The target is RelE from Balneolaceae, an mRNA-degrading endonuclease and the toxin of the RelBE toxin-antitoxin system. The site spans strands, loops and a helix, and is rich in lysine and arginine.

Target sequence: MKIIYAISFKKDLSKINDRNTRQQIKRAIQKAKKVDDFKKITNIKSIKGEKNAFRLRAGDYRIGLYLHEDTLELVRVAHRKDIYRLFP

The starting design is a helical minibinder of 94 residues: HVTEEEKEEFVEKFDKLLTKISKRIKEVAKEGGLTEENLEKVELMFDELLDKADDIMWDVYRIGSKEELYKLENKADDVINEFKKELKEKGLIQ

This is the structural model for those sequences.
């Protein structure tokens, strides 16, 4: 899958300093990149009531993203307690 | 009418409970209280709980009334209790 990183995602990520957390986020993104079909991505779920919005799990963190054809646009990343008020 | 502070209080409490459960599973595994096979089963069941929890937490930010928040609080209690009950029924905890 092709990945686009929104400016908001890059800003969110820059505030996360814990090495293990950053590694878990990187691994989740890398797994999504390796598959050729969105349906093959594990740990991803649609956000109920939102068009083309999904969350990807990375340990205790969530990546809020949009699916555009074959492209994942990563928009936000935050702890699971915080992501719901930030994304979509 | 429900406030954003009330929504955040619920989400924080629910997250703390999920964190406690996760830590307890790890403690039991370290103490040798679970076989590797049973640990895998418990972790898969916990992932399913986390999926349901994510749905509940996203719903919190779409509600507009205290009655709706109360229903989500009950749903959160139900999914946690169902998880614990399944662990007991499968002999994965006492």

Every structure and every effect on binding described here is computed, not measured. Each round applies its mutations to the best design so far.

Round 1 combines E8M, D15L, D51E and D59E. Binder E8 grazes target R85, while D15 forms a salt bridge with target R80 and rests against K81. Binder D51 touches target K45 and pairs with R55 and R57, and D59 pairs with target K48. What happens when these acidic residues change together?

Prediction: Predicted affinity falls sharply, and the binder has no reliable placement. Losing or shifting salt bridges may be responsible, though no single mutation can be blamed.

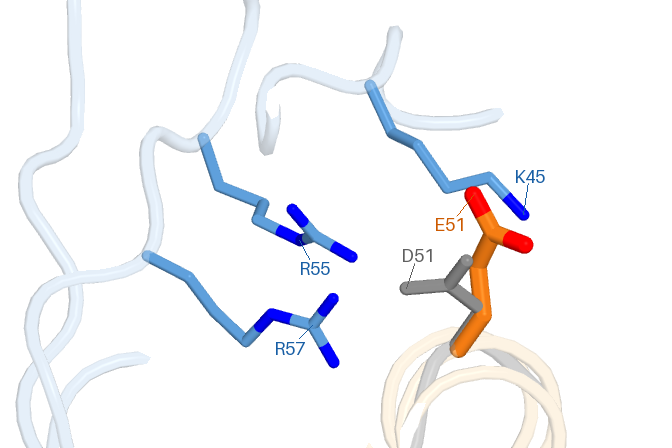
D51E laid onto the earlier design's pose, with the old side chain gray, the new one orange and target K45, R55 and R57 blue. The close-ups each come from a single predicted structure, whose polar contacts are dashed; a bond that most other predictions lack is treated as absent in the text.

In round 2, D55N neutralizes a binder aspartate that forms a salt bridge with target K45. How does the amide fare?

Prediction: The mutation is expected to enhance affinity and is carried forward. Binder N55 has no lasting target contact, but D47 gains a salt bridge with target R57, D51 gains one with target K45, and L50 settles against target R57. Binder W58 loses some contacts. Removing a charge may let the neighboring acids pair more favorably.

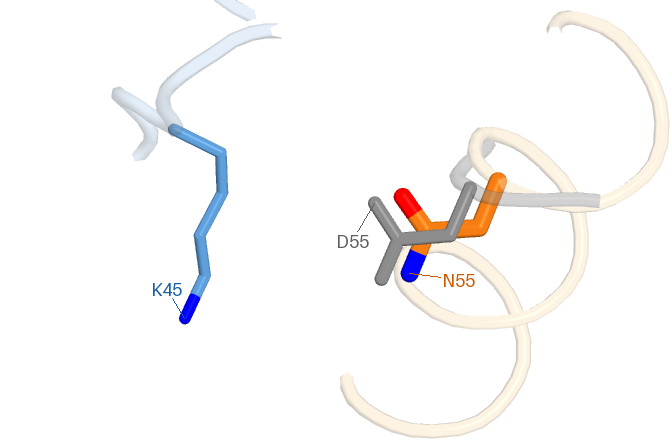
D55N beside target K45.

Round 3 brings D15N, L50F, W58D and Y61F. Binder D15 meets target R80 and K81, and L50 meets target R57. Binder W58 lies against target I47, K48, E50, Y84 and P88, and Y61 against Y84 and R85; they also hydrogen-bond to the target backbone at K48 and K81, respectively. Where does this combination land?

Prediction: It comes out far behind in the prediction, without a dependable pose. Trading a large ring for a small acid plausibly costs packing, but the other mutations may contribute.

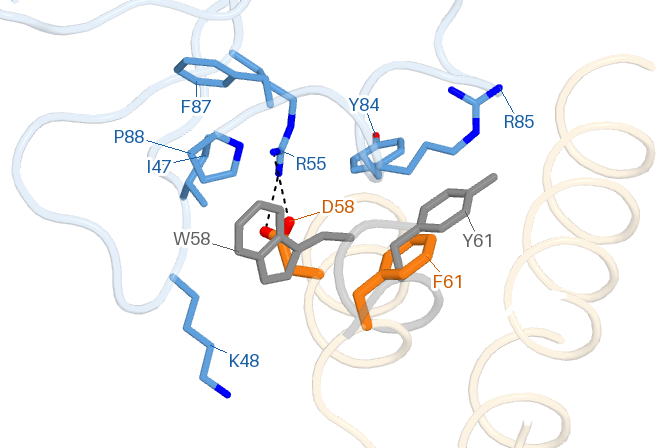
W58D and Y61F with target residues including I47, K48, Y84 and R85.

Round 4 tries E12N, L18G, D54S and Y61W. Binder E12 pairs with target K81, and L18 leans on target R80. Binder D54 bridges target R55 and R62 and touches Y84, while Y61 contacts target K81, Y84 and R85. What follows from changing both interface helices this way?

Prediction: A large fall in predicted affinity follows, and the pose is uncertain. Lost salt bridges, a helix-weakening glycine and a bulkier ring are all possible causes.

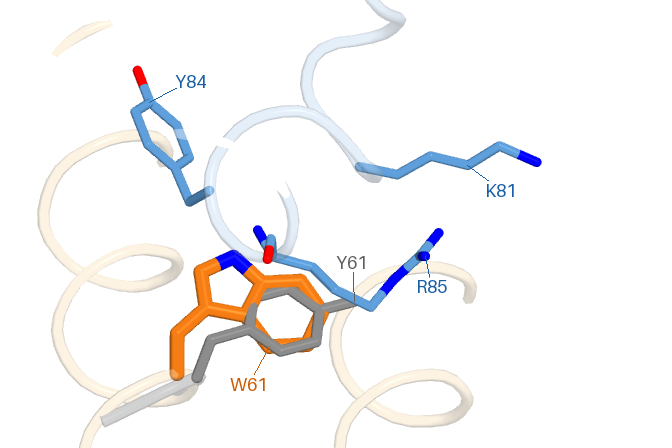
Y61W overlaid on the earlier pose, near target K81, Y84 and R85.

Round 5 makes E8L, E12R, D59E and R62Y. Binder E8, E12 and D59 form salt bridges with target R85, K81 and K48, respectively, and binder R62 hydrogen-bonds to the backbone of target Y84. How does the interface respond?

Prediction: The set is expected to reduce affinity greatly. Binder L8 and E59 only brush the target, R12 finds no steady partner, and Y62 hydrogen-bonds to target E50. That bond probably cannot repay the lost interactions.

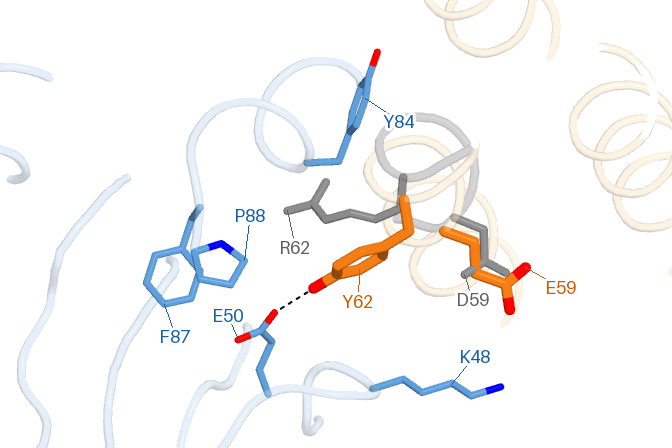
R62Y and D59E with target K48, E50, Y84, F87 and P88.

Round 6 tests Y61F alone. Binder Y61 lies against target Y84 and R85 and hydrogen-bonds to the backbone of K81. What does removing its hydroxyl do?

Prediction: Predicted affinity falls steeply. The new ring still rests on target Y84 and R85, but the hydrogen bond disappears, as does the one from binder R62 to target Y84. The hydroxyl seems to anchor this end of the helix.

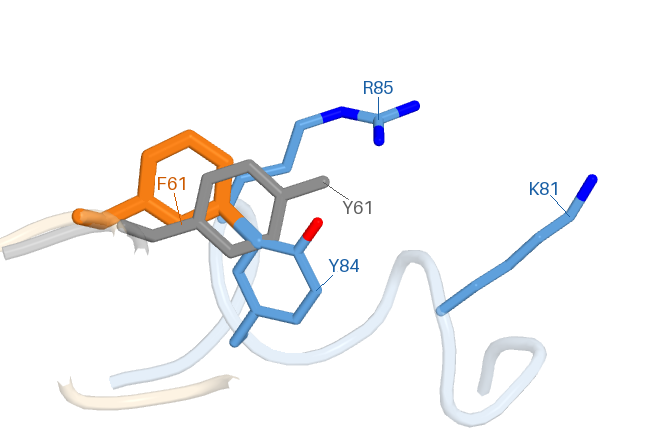
Y61F beside target K81, Y84 and R85.

Round 7 is W58F. The binder's tryptophan touches target I47, K48, E50, Y84 and P88, with a hydrogen bond to the K48 backbone. How does a smaller ring compare?

Prediction: Predicted affinity rises, and W58F joins D55N in the best design so far. Phenylalanine keeps contact with target I47, K48 and Y84 without the hydrogen bond, and binder D54 now presses against target R55. A smaller ring may let the helix seat better.

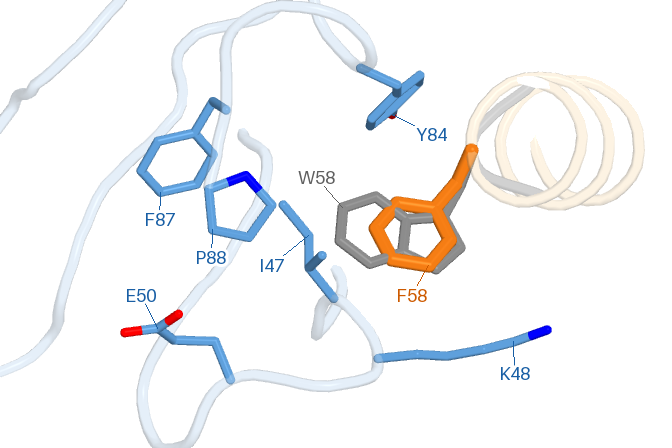
W58F among target I47, K48, E50, Y84, F87 and P88.

In round 8, N55D restores the original aspartate where binder N55 now hydrogen-bonds to target R55. What does the charge do in this new setting?

Prediction: The reversal comes out behind in the prediction. Binder D55 regains its salt bridge with target K45, while binder D51 loses its own. Together with round 2, this suggests that the acids compete for the lysine. The asparagine stays.

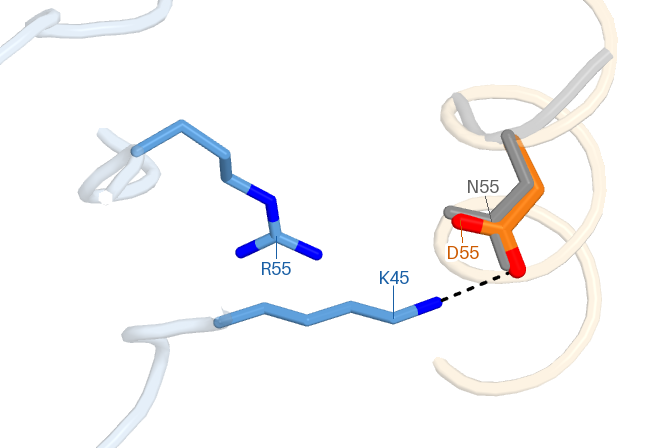
N55D with target K45 and R55.

Round 9 isolates D15N. Binder D15 forms a salt bridge with target R80 and touches K81. What is the effect of an amide here?

Prediction: It is expected to reduce affinity severely, and no convincing pose emerges. Since the side chains are similar in size, the charge facing target R80 is probably what matters.

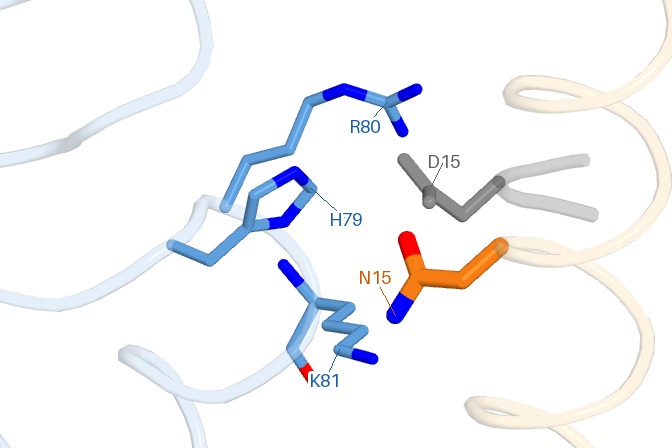
D15N near target H79, R80 and K81.

Round 10 combines L50F, D54Y, F58E and Y61F. Binder L50 touches target R57; D54 engages target R55, R62 and Y84; F58 meets target I47, K48 and Y84; and Y61 meets target K81, Y84 and R85. How does this reworked second helix do?

Prediction: Predicted affinity falls a long way, leaving no trustworthy pose. The set includes Y61F, already costly alone, so the share of the other mutations is unclear.

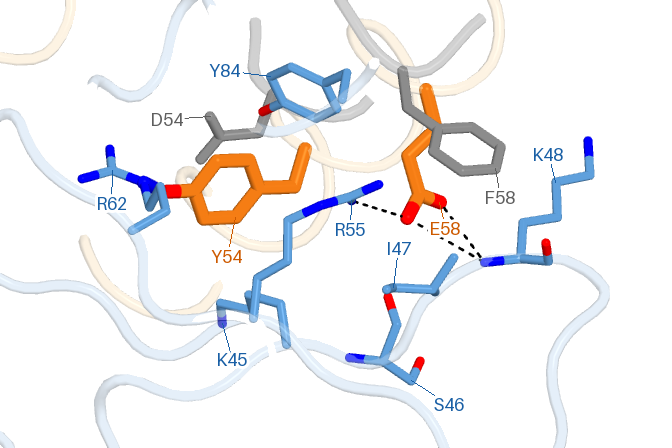
D54Y and F58E with target residues including I47, K48, R55, R62 and Y84.

Round 11 takes D54Y by itself. The binder's aspartate forms salt bridges with target R55 and R62 and sits against Y84. What happens with a ring in its place?

Prediction: The variant lands far behind in the prediction and cannot be placed reliably. Tyrosine likely adds too much bulk while removing the charge that suits the arginines.

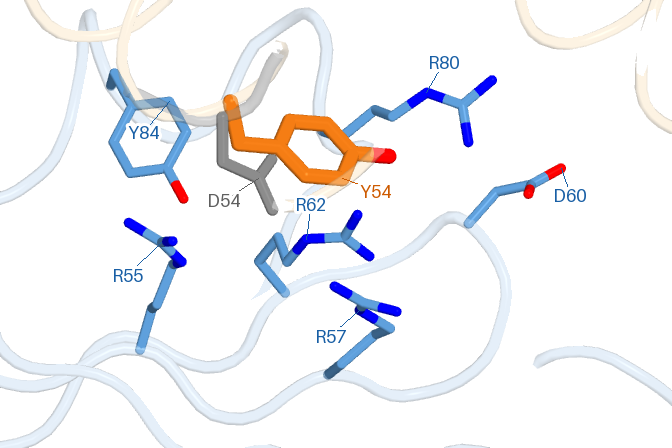
D54Y overlaid on the earlier pose, among target residues including R55, R62 and Y84.

Round 12 applies R62Y alone, replacing the binder arginine that hydrogen-bonds to the backbone of target Y84. How does tyrosine compare?

Prediction: Predicted affinity falls heavily, with the pose unresolved. Tyrosine may lack the flexible reach that arginine uses to meet the backbone.

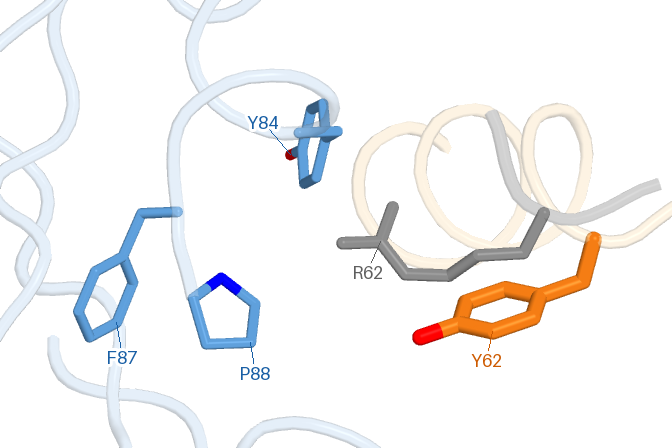
Binder R62Y near target Y84, F87 and P88.

In round 13, L18Q changes the binder leucine resting on target R80. What does a polar side chain do there?

Prediction: It is expected to reduce affinity substantially. Glutamine touches target R80 and even hydrogen-bonds to it, although binder M57 loses contact with that arginine. These contacts do not readily explain so large a loss.

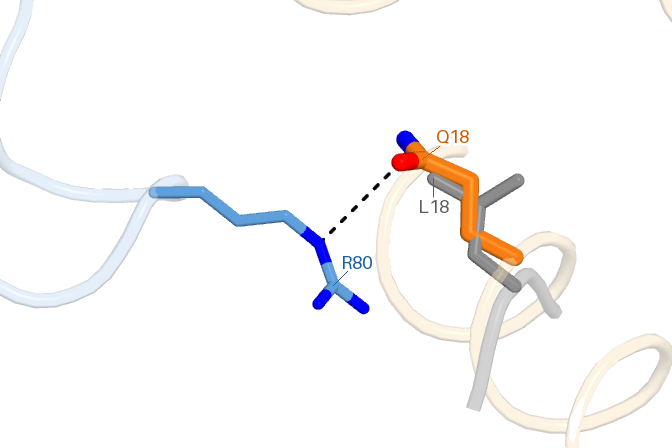
L18Q beside target R80.

Round 14 makes D54E, lengthening the binder acid that pairs with target R55 and R62 and touches Y84. Does the added reach matter?

Prediction: Predicted affinity is about unchanged, and the best design so far keeps aspartate. Glutamate preserves the salt bridges and hydrogen-bonds to target Y84, while binder L18 and M57 lose some packing. Charge appears more important here than exact length.

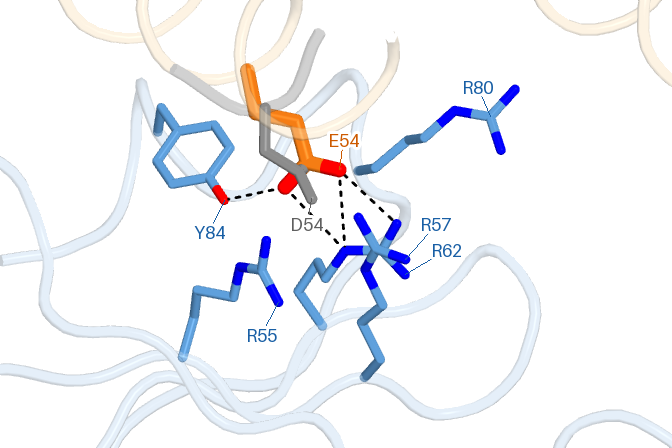
D54E among target R55, R57, R62, R80 and Y84.

Round 15 introduces M57R, where the binder's methionine lies against target R80 and Y84. How does another long side chain fare?

Prediction: Arginine comes out far behind in the prediction, with no settled pose. A positive charge beside target R80 is plausibly repelled where neutral methionine can nestle in.

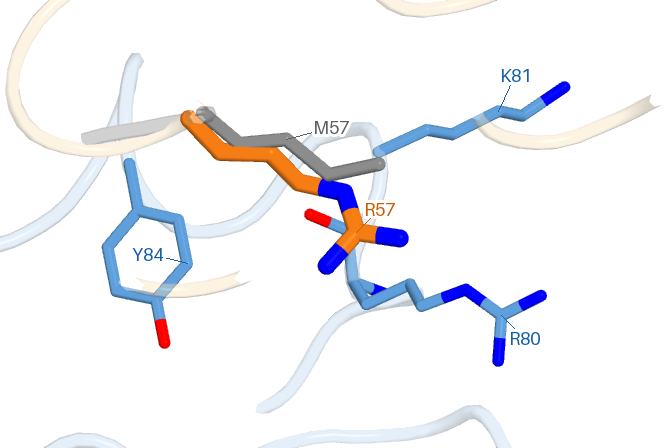
M57R overlaid on the earlier pose, near target R80, K81 and Y84.

Round 16 tries L18F, again at the binder leucine that leans on target R80. What does a larger hydrophobic residue bring?

Prediction: Predicted affinity falls sharply. Phenylalanine only skims target R80, and binder E8 and E12 lose their salt bridges to target R85 and K81. New contacts appear elsewhere, suggesting that the ring shifts how the binder sits.

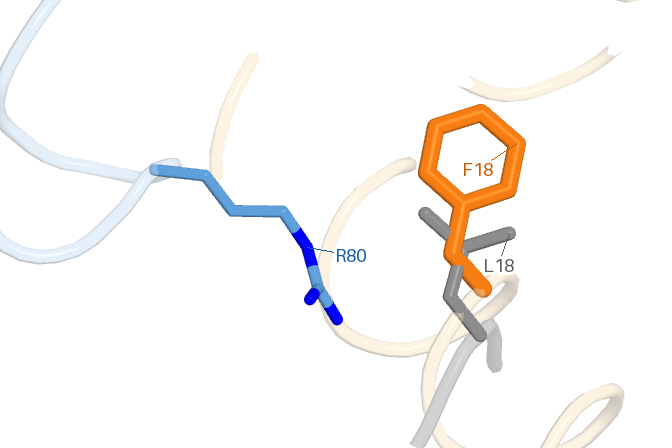
L18F beside target R80.

In round 17, R62S shortens the binder residue that hydrogen-bonds to the backbone of target Y84. How does a small polar side chain do?

Prediction: Serine is expected to reduce affinity greatly, and the placement is unreliable. With tyrosine also disfavored, arginine's particular combination of length and hydrogen-bond donors seems important.

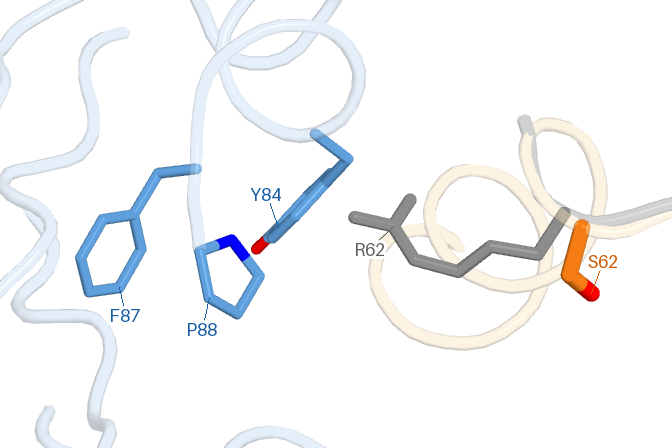
Binder R62S overlaid on the earlier pose, near target Y84, F87 and P88.

Round 18 combines E8M, V11A, L18I and F58Y. Binder E8 pairs with target R85, V11 touches target K81, L18 touches target R80, and F58 rests on target I47, K48 and Y84. What is their joint effect?

Prediction: The variant comes out ahead in the prediction and becomes the best design so far. Binder M8 lies along target R85, A11 still meets K81, and I18 just grazes R80. Binder Y58 sits against target I47, E50 and Y84 and hydrogen-bonds to E50, while binder E12 and M57 gain packing against target K81. The new hydroxyl or a closer fit around K81 may help, but the credit cannot be divided.

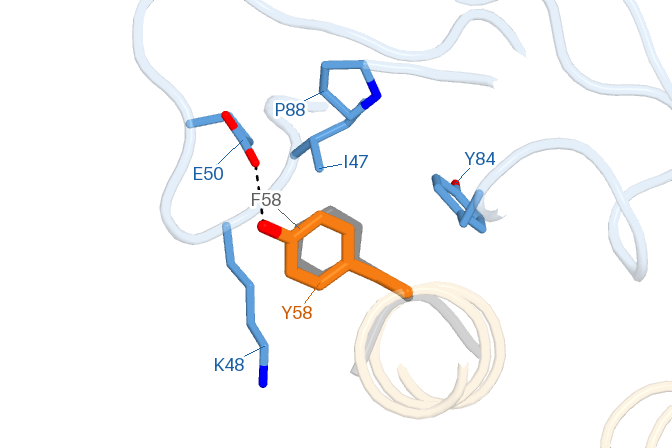
F58Y among target I47, K48, E50, Y84 and P88.

Round 19 makes D15N, D51Q, D54Q and Y58N. Binder D15 pairs with target R80, D51 with target K45, R55 and R57, and D54 with target R55 and R62. Binder Y58 contacts target I47, E50 and Y84. What happens when all become amides?

Prediction: Predicted affinity falls drastically, and no clear pose remains. D15N is damaging alone, and removing further acids and a ring probably adds to the loss.

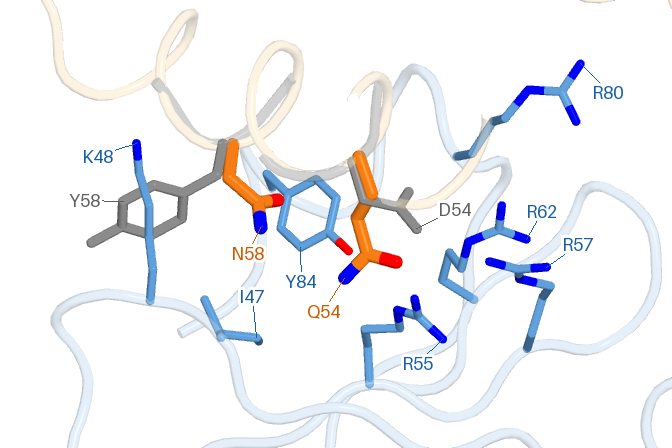
D54Q and Y58N overlaid on the earlier pose, with target residues including I47, R55, R62 and Y84.

The best design overall comes from round 18. It carries E8M, V11A, L18I, D55N and W58Y relative to the starting design and comes out far ahead of it in the prediction, with a confidently modelled interface.

Final sequence: HVTEEEKMEFAEKFDKLITKISKRIKEVAKEGGLTEENLEKVELMFDELLDKADNIMYDVYRIGSKEELYKLENKADDVINEFKKELKEKGLIQ

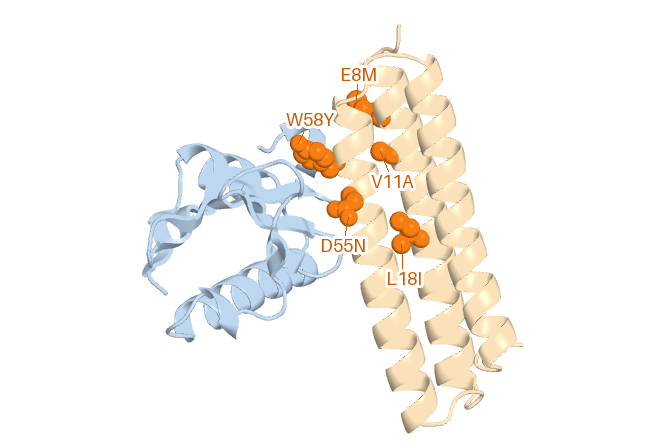
The whole final complex, with the target pale blue, the binder pale orange and the side chains that differ from the start as orange spheres.

Against this target, the predictions favor well-placed acids: binder D15 facing target R80, an aspartate or glutamate at binder 54 facing target R55 and R62, and binder D51 among target K45, R55 and R57. Binder E12 and D47 add salt bridges, though they, like D51, are never tested alone. More negative charge is not always favored, since neutral asparagine beats aspartate at binder 55.

Around target Y84, the predictions favor phenylalanine or tyrosine at binder 58, methionine at 57, and binder Y61 and R62, which hydrogen-bond to the target backbone. Binder 18 appears to suit a medium aliphatic side chain, either leucine or, in the final combination, isoleucine. On the binder, the predictions argue against neutralizing D15, placing glutamine or phenylalanine at 18, putting tyrosine at 54 or arginine at 57, removing the hydroxyl of Y61, and trading R62 for tyrosine or serine.